Reading a nanobody interface, swap by swap

The surface this nanobody covers is a patch of strands and adjoining loops, with both hydrophobic and charged side chains, on a DUF1573 domain-containing protein from Fipvunavirus. All structures and binding outcomes here are computational estimates, and none has been measured.

Target: MENWINKVLKVGNIRQNKILPLSFVATPYIKEITLIVPGCGCTTCEYDDKKRMLNVVFKTGNIPNHIIGNQEFSKIITVVYKDGSQDELFINGIKLRE

Starting nanobody: QVQLVETGGGLVQPGGSLKLSCAASGSTSNIIVMGWYRQAPGKQRELVATMSYNGQTASEDSVKGRFTISRDNAKNTVYLQMNSLKPEDTAVYYCNALSGYRRSASYWGQGTQVTVSS

In silico complex, binder last:
Amino acid sequence: MENWINKVLKVGNIRQNKILPLSFVATPYIKEITLIVPGCGCTTCEYDDKKRMLNVVFKTGNIPNHIIGNQEFSKIITVVYKDGSQDELFINGIKLRE
Amino acid sequence: QVQLVETGGGLVQPGGSLKLSCAASGSTSNIIVMGWYRQAPGKQRELVATMSYNGQTASEDSVKGRFTISRDNAKNTVYLQMNSLKPEDTAVYYCNALSGYRRSASYWGQGTQVTVSS
């Protein structure tokens, strides 16, 4: 039984220094969530139990100066369940310098 | 690649206290959550308490107010302070660590017995 409808959000080309509201949709079979652990400070998360949605605010931030051109990214949110199992959810895209 | 070593289990009377320790070694840089589960004979393994790298905690309702999870980041060690112990707390307590950041894996210790009996 799957916990999430989709584990990967492909957001396409997004300019640096933008703020994106995003959501992951859980199935009716979602296990009890104990922790939601973002992989960086660029994402903040709130699970809406009634709607079965993980609401995410994603800040794209700067492209580091040592990177030439645009930057491909994959940001990870780890969902930990009461039984000790986990899922990784992904926000994938290309951060545009300009 | 991660080894977990639990210490601090034993026999204690009802109302007593124990402190469990779990030290992680090996490839510890990607550990995002550490915590404790327990399993009594004939029962499923159940959550006791967990803590994420950024300080979030979760614990089972039956232990809230009695058990406290804490950590020493320099030693990659988590502790479980168990107070006001009851016979129903008798179980094998397992340390758990979760790695993430595209290298997700779950690691379990061998367990330490906690027995609460008169």

Numbering is sequential along each chain, rather than following an antibody scheme. Target residues are always marked as such; all others belong to the nanobody. Each trial is compared with the parent sequence, the best design so far.

At the start, CDR2 lies along target residues Thr34 to Pro38, with Ile32 and Val33 of CDR1 alongside. CDR3 reaches target Ile76, Val80, Gln86 and Glu88. In the framework, Tyr37 hydrogen-bonds to the backbone of target Gly84, and Glu60 forms a salt bridge with target Lys82.

1. Problem: What follows from Tyr53Ser+Gln56Leu+Tyr101Phe+Arg102Lys, in CDR2 and CDR3? Solution: The set is predicted to be severely damaging and is dropped. In the parent sequence, Tyr53 and Gln56 hydrogen-bond to the backbone of target Pro38 and Ile36, respectively, while Arg102 rests on target Ile76. The variant cannot be placed reliably. Leucine has no hydrogen-bonding side chain and serine has little reach, which may matter, but no swap is isolated.

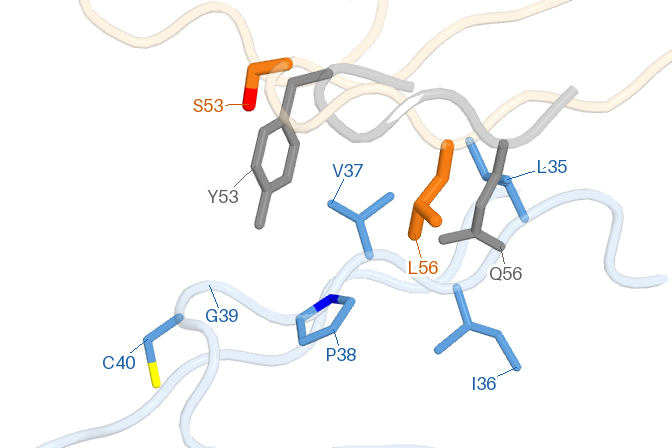
Gln56Leu and Tyr53Ser beside target Leu35 to Cys40, with old side chains gray, new ones orange and target residues blue. These views use one predicted model apiece and draw its polar contacts as dashes; some don't hold up in repeat predictions, and the text doesn't count them.

2. Problem: How does Ser52Ala in CDR2 fare? Solution: It is computed to be favorable and joins the parent sequence. Both residues contact target Val37, but a methyl group plausibly suits that hydrophobic neighbor better than a hydroxyl. Elsewhere, the Ser99 backbone gains a hydrogen bond to target Gln86, and Ser104 leaves target Glu88.

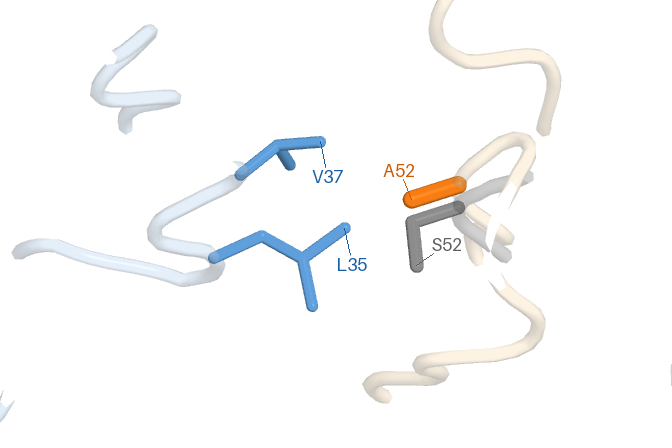
Ser52Ala with target Leu35 and Val37.

3. Problem: What does Leu98Val do in CDR3? Solution: The modelled interface deteriorates sharply, so leucine stays. Leu98 lies against target Val80 and Gln86, whereas the valine variant has no dependable placement. Valine branches closer to the backbone and may fit poorly here; hydrophobicity alone seems insufficient.

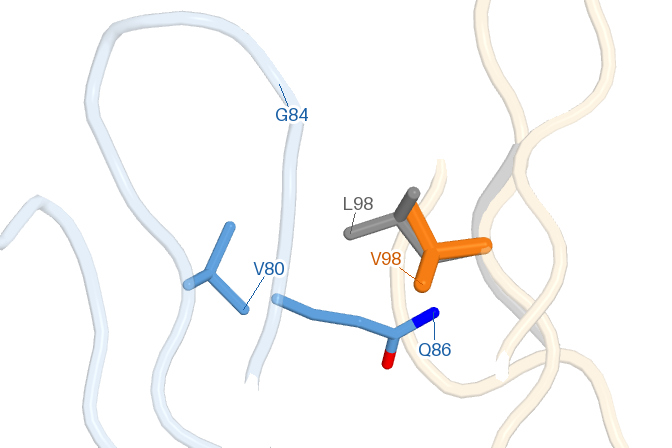
Leu98Val, overlaid on the earlier pose, with target Val80, Gly84 and Gln86.

4. Problem: What comes of Thr57Phe in CDR2? Solution: It outperforms the parent sequence in silico and is kept. Like threonine, phenylalanine only grazes target Leu35, so its own contacts do not explain the gain. The effect may be indirect: Ile32 settles against target Val37 and Leu98 against target Gly84, while Ala58 leaves target Thr34 and Leu35.

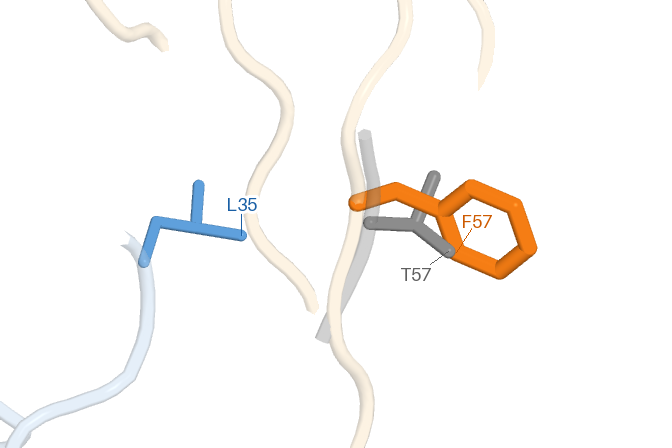
Thr57Phe with target Leu35.

5. Problem: How does CDR3 respond to Ser99Asn+Tyr101Ser+Arg102Asn+Ser104Thr? Solution: The modelled interaction gets much weaker, and the set is discarded. Positions 101, 102 and 104 lose their hydrogen bonds to target Glu88, and position 99 loses its bond to target Gln86. The shorter Ser101 and Asn102 merely brush target Ile76 and Phe90, respectively. The loop appears to loosen as a whole, with no single swap clearly responsible.

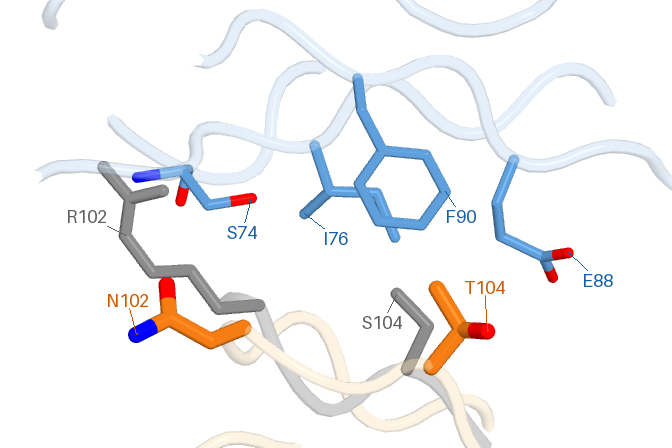
Ser104Thr and Arg102Asn, with the old binder overlaid on the new pose, near target Ser74, Ile76, Glu88 and Phe90.

6. Problem: What is the effect of Tyr53Phe+Ser99Leu+Tyr101Phe+Ala105Val, across CDR2 and CDR3? Solution: The combination is computed to be unfavorable and is not kept. Phe53 still meets target Val37 but, lacking a hydroxyl, loses the bond to the backbone of target Pro38. Phe101 leaves target Ile76, and Val105 lacks alanine's backbone bond to target Gln86. Any of these losses could contribute.

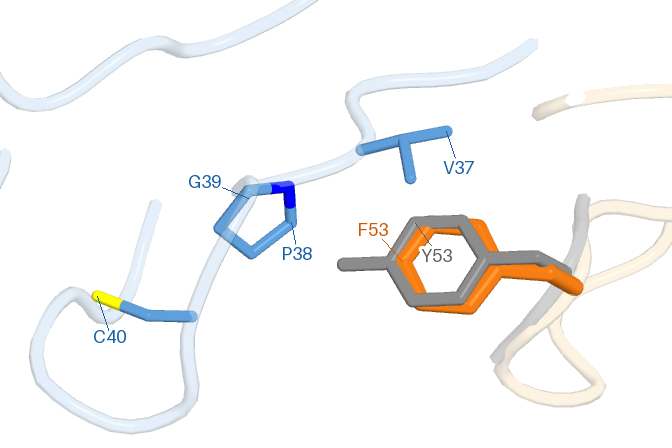
Tyr53Phe with target Val37, Pro38, Gly39 and Cys40.

7. Problem: Where does Ala52Leu in CDR2 lead? Solution: It underperforms badly in silico, so alanine remains. Ala52 sits against target Val37, but no trustworthy complex emerges with leucine. Since serine and alanine both fit, the space is probably too tight for a large side chain.

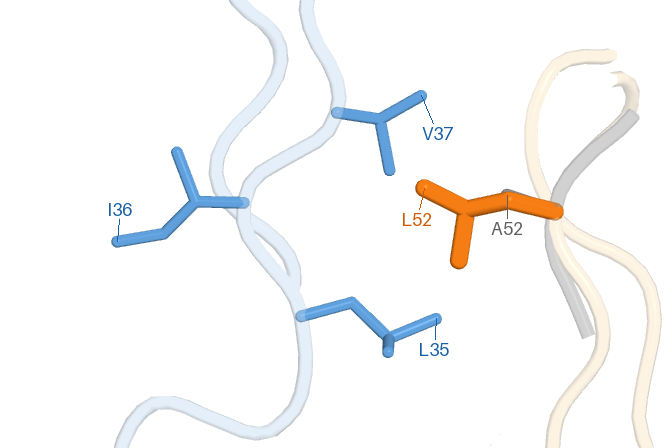
Ala52Leu, overlaid on the earlier pose, with target Leu35, Ile36 and Val37.

8. Problem: What happens with Ala52Gln+Tyr53Phe+Tyr101Met+Ser104Asp, in CDR2 and CDR3? Solution: These swaps are predicted to be highly damaging and are dropped. The variant's position on the target is uncertain. Gln52 may crowd target Val37, Phe53 cannot make tyrosine's bond to target Pro38, and Asp104 puts a negative charge where serine bonded to target Glu88. Their effects cannot be separated.

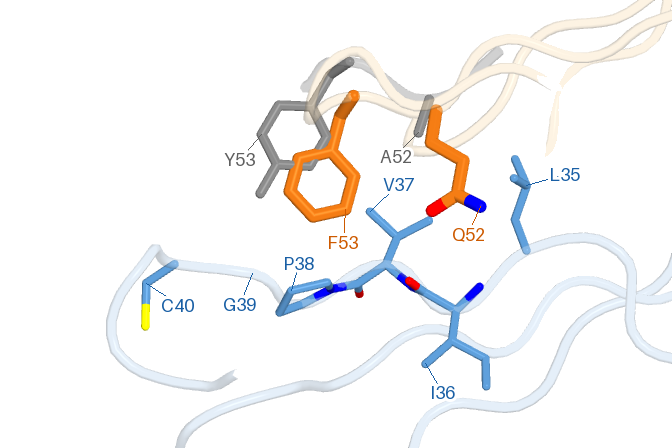
Tyr53Phe and Ala52Gln, overlaid on the earlier pose, with target Leu35 to Cys40.

9. Problem: How does Leu98Pro in CDR3 compare? Solution: The modelled interface deteriorates, and the parent sequence stands. Proline keeps leucine's contact with target Gln86 but not those with target Val80 and Gly84, although Val33 now reaches target Val80. Tyr101 leaves target Ile76 and Arg102 loses its bond to target Ser74, suggesting that the rigid ring shifts the loop.

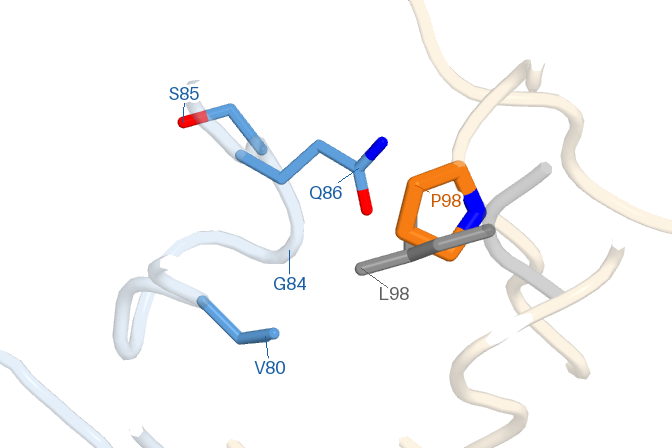
Leu98Pro with target Val80, Gly84, Ser85 and Gln86.

10. Problem: What results from Ile32Val+Leu98Pro+Ser99Val+Ser106Val, in CDR1 and CDR3? Solution: The modelled interface improves, and all four swaps enter the parent sequence. Val32 retains target Val37 and Thr78. Pro98 now covers target Gly84, Ser85 and Gln86, and Val106 rests on target Ser85. The backbone of target Gly84 bonds to Asn96 in place of Ser106, while positions 99 and 102 lose backbone bonds to target Gln86 and Glu88. Proline was unfavorable alone, so its fit seems to depend on the accompanying swaps.

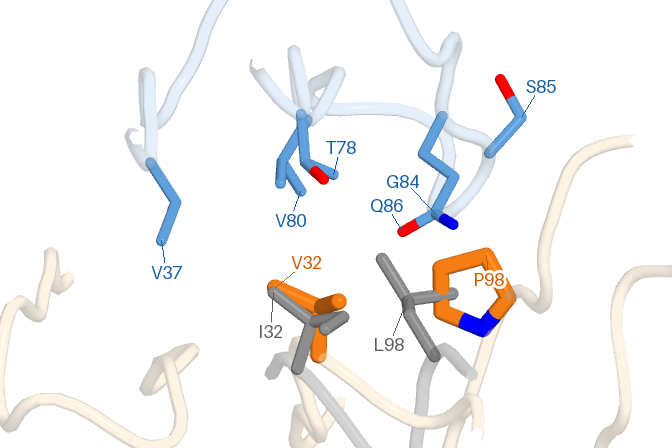
Leu98Pro and Ile32Val with target Val37, Thr78, Val80, Gly84, Ser85 and Gln86.

11. Problem: What does Pro98Gln bring to CDR3? Solution: The swap is computed to be strongly unfavorable, so proline stays. Glutamine reaches target Val80 and hydrogen-bonds to the backbone of target Gly84, but gives up target Ser85. Asn96 loses its hold on target Gly84, and Tyr101 leaves target Phe90. The new bond apparently cannot offset this rearrangement.

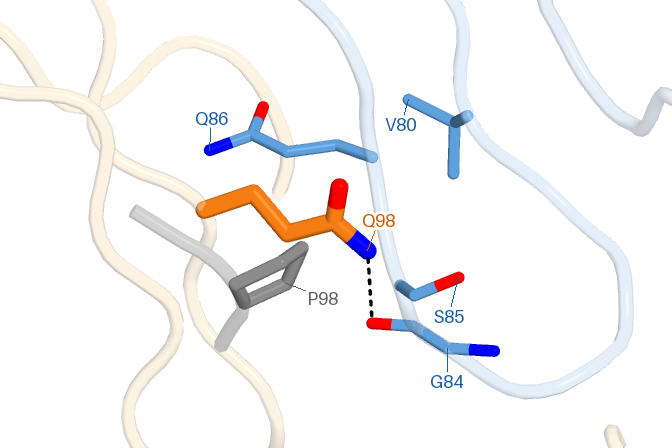
Pro98Gln with target Val80, Gly84, Ser85 and Gln86.

12. Problem: How does Gly100Asp in CDR3 turn out? Solution: The modelled interaction gets far weaker, and glycine is retained. Gly100 skims target Gln86 and Glu88, whereas aspartate makes no lasting contact. Tyr101 also loses target Phe90 and its backbone bond to target Glu88. Charge repulsion may contribute, but the loop may simply need glycine's flexibility or small size.

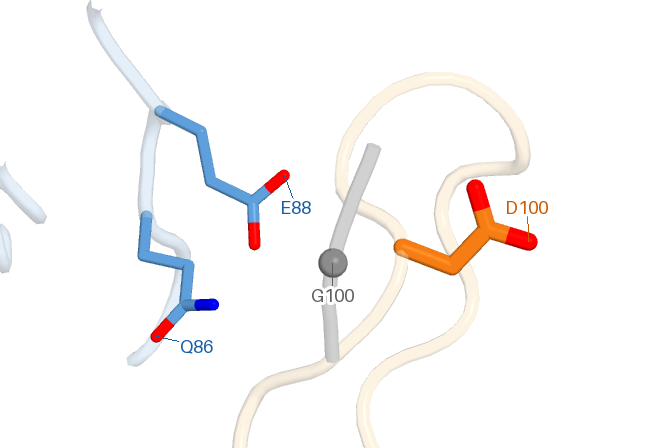
Gly100Asp with target Gln86 and Glu88.

13. Problem: What does Tyr101Arg change in CDR3? Solution: It is predicted to be tolerated, with no clear gain, so tyrosine stays. Arginine keeps the contact with target Phe90 but loses those with target Glu88, forming no salt bridge despite the opposite charge. A long side chain against the aromatic ring may be enough.

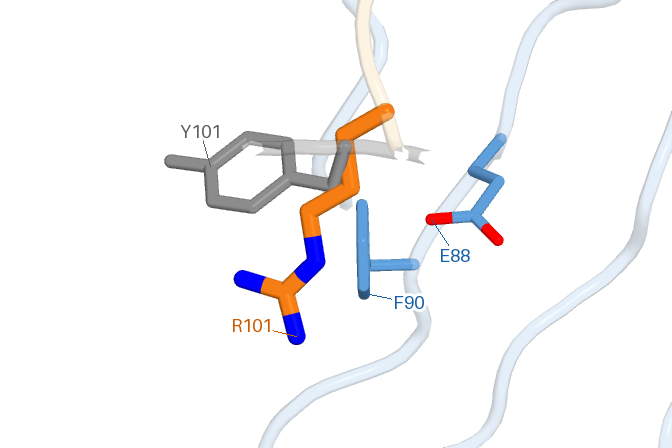
Tyr101Arg with target Glu88 and Phe90.

14. Problem: What about Val32Ile in CDR1? Solution: The modelled interface is essentially unchanged, and valine remains. Both branched hydrophobic residues touch target Val37 and Thr78. This suggests that shortening this side chain was not the source of the gain in trial 10.

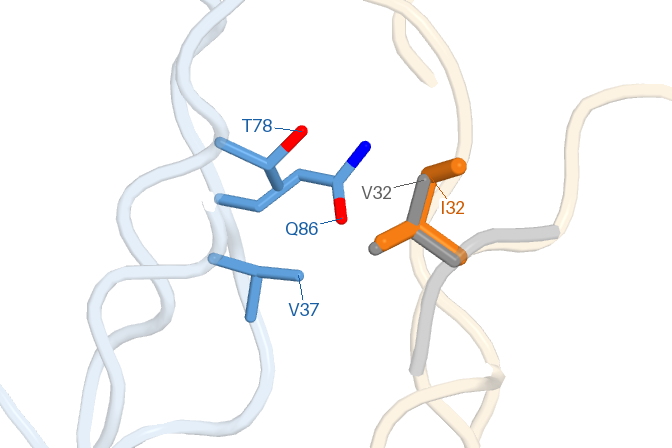
Val32Ile with target Val37, Thr78 and Gln86.

15. Problem: How does Gly100His in CDR3 perform? Solution: It underperforms the parent sequence by a wide margin in silico and is set aside. Histidine presses against target Glu88, which glycine only skims, while Asn96 loses its close fit against target Gly84. Histidine is not acidic, so repulsion cannot be the whole explanation at this position.

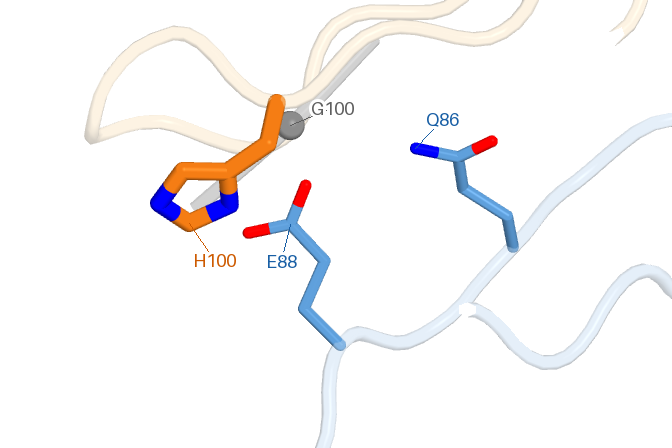
Gly100His with target Gln86 and Glu88.

16. Problem: What follows from Thr50Asp in CDR2? Solution: The change is predicted to be very damaging and is not carried forward. Aspartate keeps threonine's contact with target Leu35 and adds a hydrogen bond to target Thr34, yet Asn96 and Pro98 both lose target Gly84. A charge beside hydrophobic leucine is probably costly and may shift the binder.

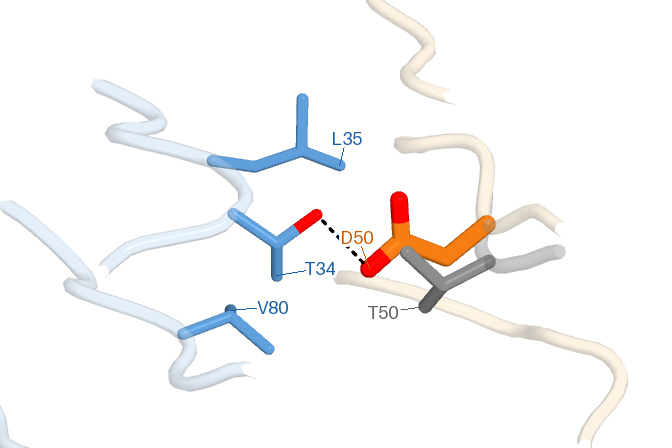
Thr50Asp with target Thr34, Leu35 and Val80.

17. Problem: What does Val32Ile+Ala52Ser+Phe57Thr+Val99Gly do across the three CDRs? Solution: The modelled interface deteriorates markedly, so the parent sequence stands. Positions 32, 52 and 57 keep their contacts, and Gly99 gains a backbone bond to target Gln86, but Pro98 leaves target Gly84 and Ser85. Val32Ile was neutral alone. Undoing the favorable swaps at 52 and 57 plausibly hurts, and Gly99 may loosen CDR3.

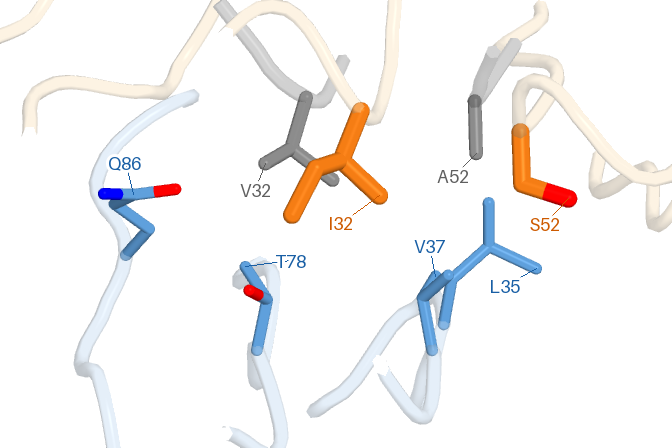
Val32Ile and Ala52Ser with target Leu35, Val37, Thr78 and Gln86.

18. Problem: What comes of Gly100Leu in CDR3? Solution: It is computed to be highly unfavorable, and glycine stays. Leucine lies against target Glu88, but Tyr101 loses its backbone bond to that residue. Acidic, aromatic and aliphatic replacements have all fared poorly, pointing to a need for glycine's compactness or backbone freedom.

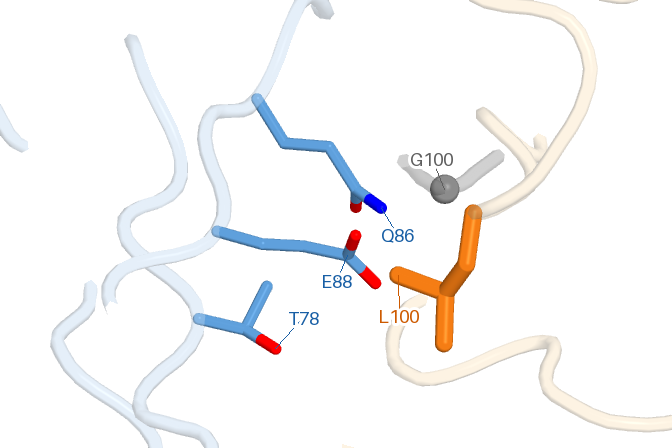
Gly100Leu with target Thr78, Gln86 and Glu88.

19. Problem: How does Val106Ile in CDR3 fare? Solution: The swap is predicted to be tolerated but no better, so valine is kept. Both side chains rest on target Ser85, and the extra carbon finds no new partner.

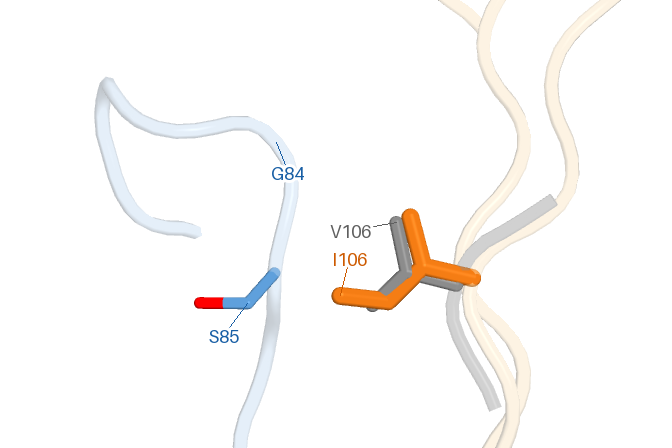
Val106Ile with target Gly84 and Ser85.

The best design comes from trial 10 and carries Ile32Val+Ser52Ala+Thr57Phe+Leu98Pro+Ser99Val+Ser106Val. It far outperforms the starting nanobody in silico, and its interface is predicted with confidence.

Final nanobody: QVQLVETGGGLVQPGGSLKLSCAASGSTSNIVVMGWYRQAPGKQRELVATMAYNGQFASEDSVKGRFTISRDNAKNTVYLQMNSLKPEDTAVYYCNAPVGYRRSAVYWGQGTQVTVSS

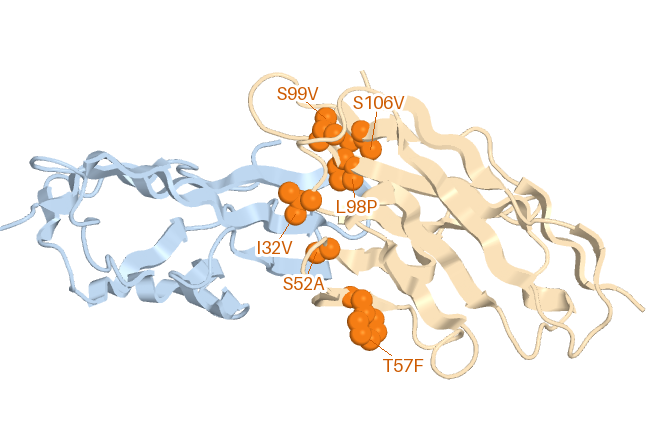
The final complex, with the target pale blue, the binder pale orange and side chains that differ from the start as orange spheres.

Around target Leu35 and Val37, the predictions favor a close, uncharged fit: valine or isoleucine at 32, threonine at 50 and a small alanine at 52. They also favor Phe57, for reasons its contacts leave unclear. Tyr53 and Gln56 supply polar groups for the target backbone, though neither was changed alone. The same caution applies to the untested framework residues Tyr37, Leu47 and Glu60, which hold the target loop from Lys82 to Gly84.

Along target Gly84 to Phe90, the predictions favor Asn96 as a hydrogen-bond partner, and Pro98 when accompanied by Val99 and valine or isoleucine at 106. They call for glycine at 100 and accept tyrosine or arginine at 101. They disfavor bulk at 52, aspartate at 50, valine or glutamine at 98, and every side chain tried at 100, even where a swap adds a contact of its own.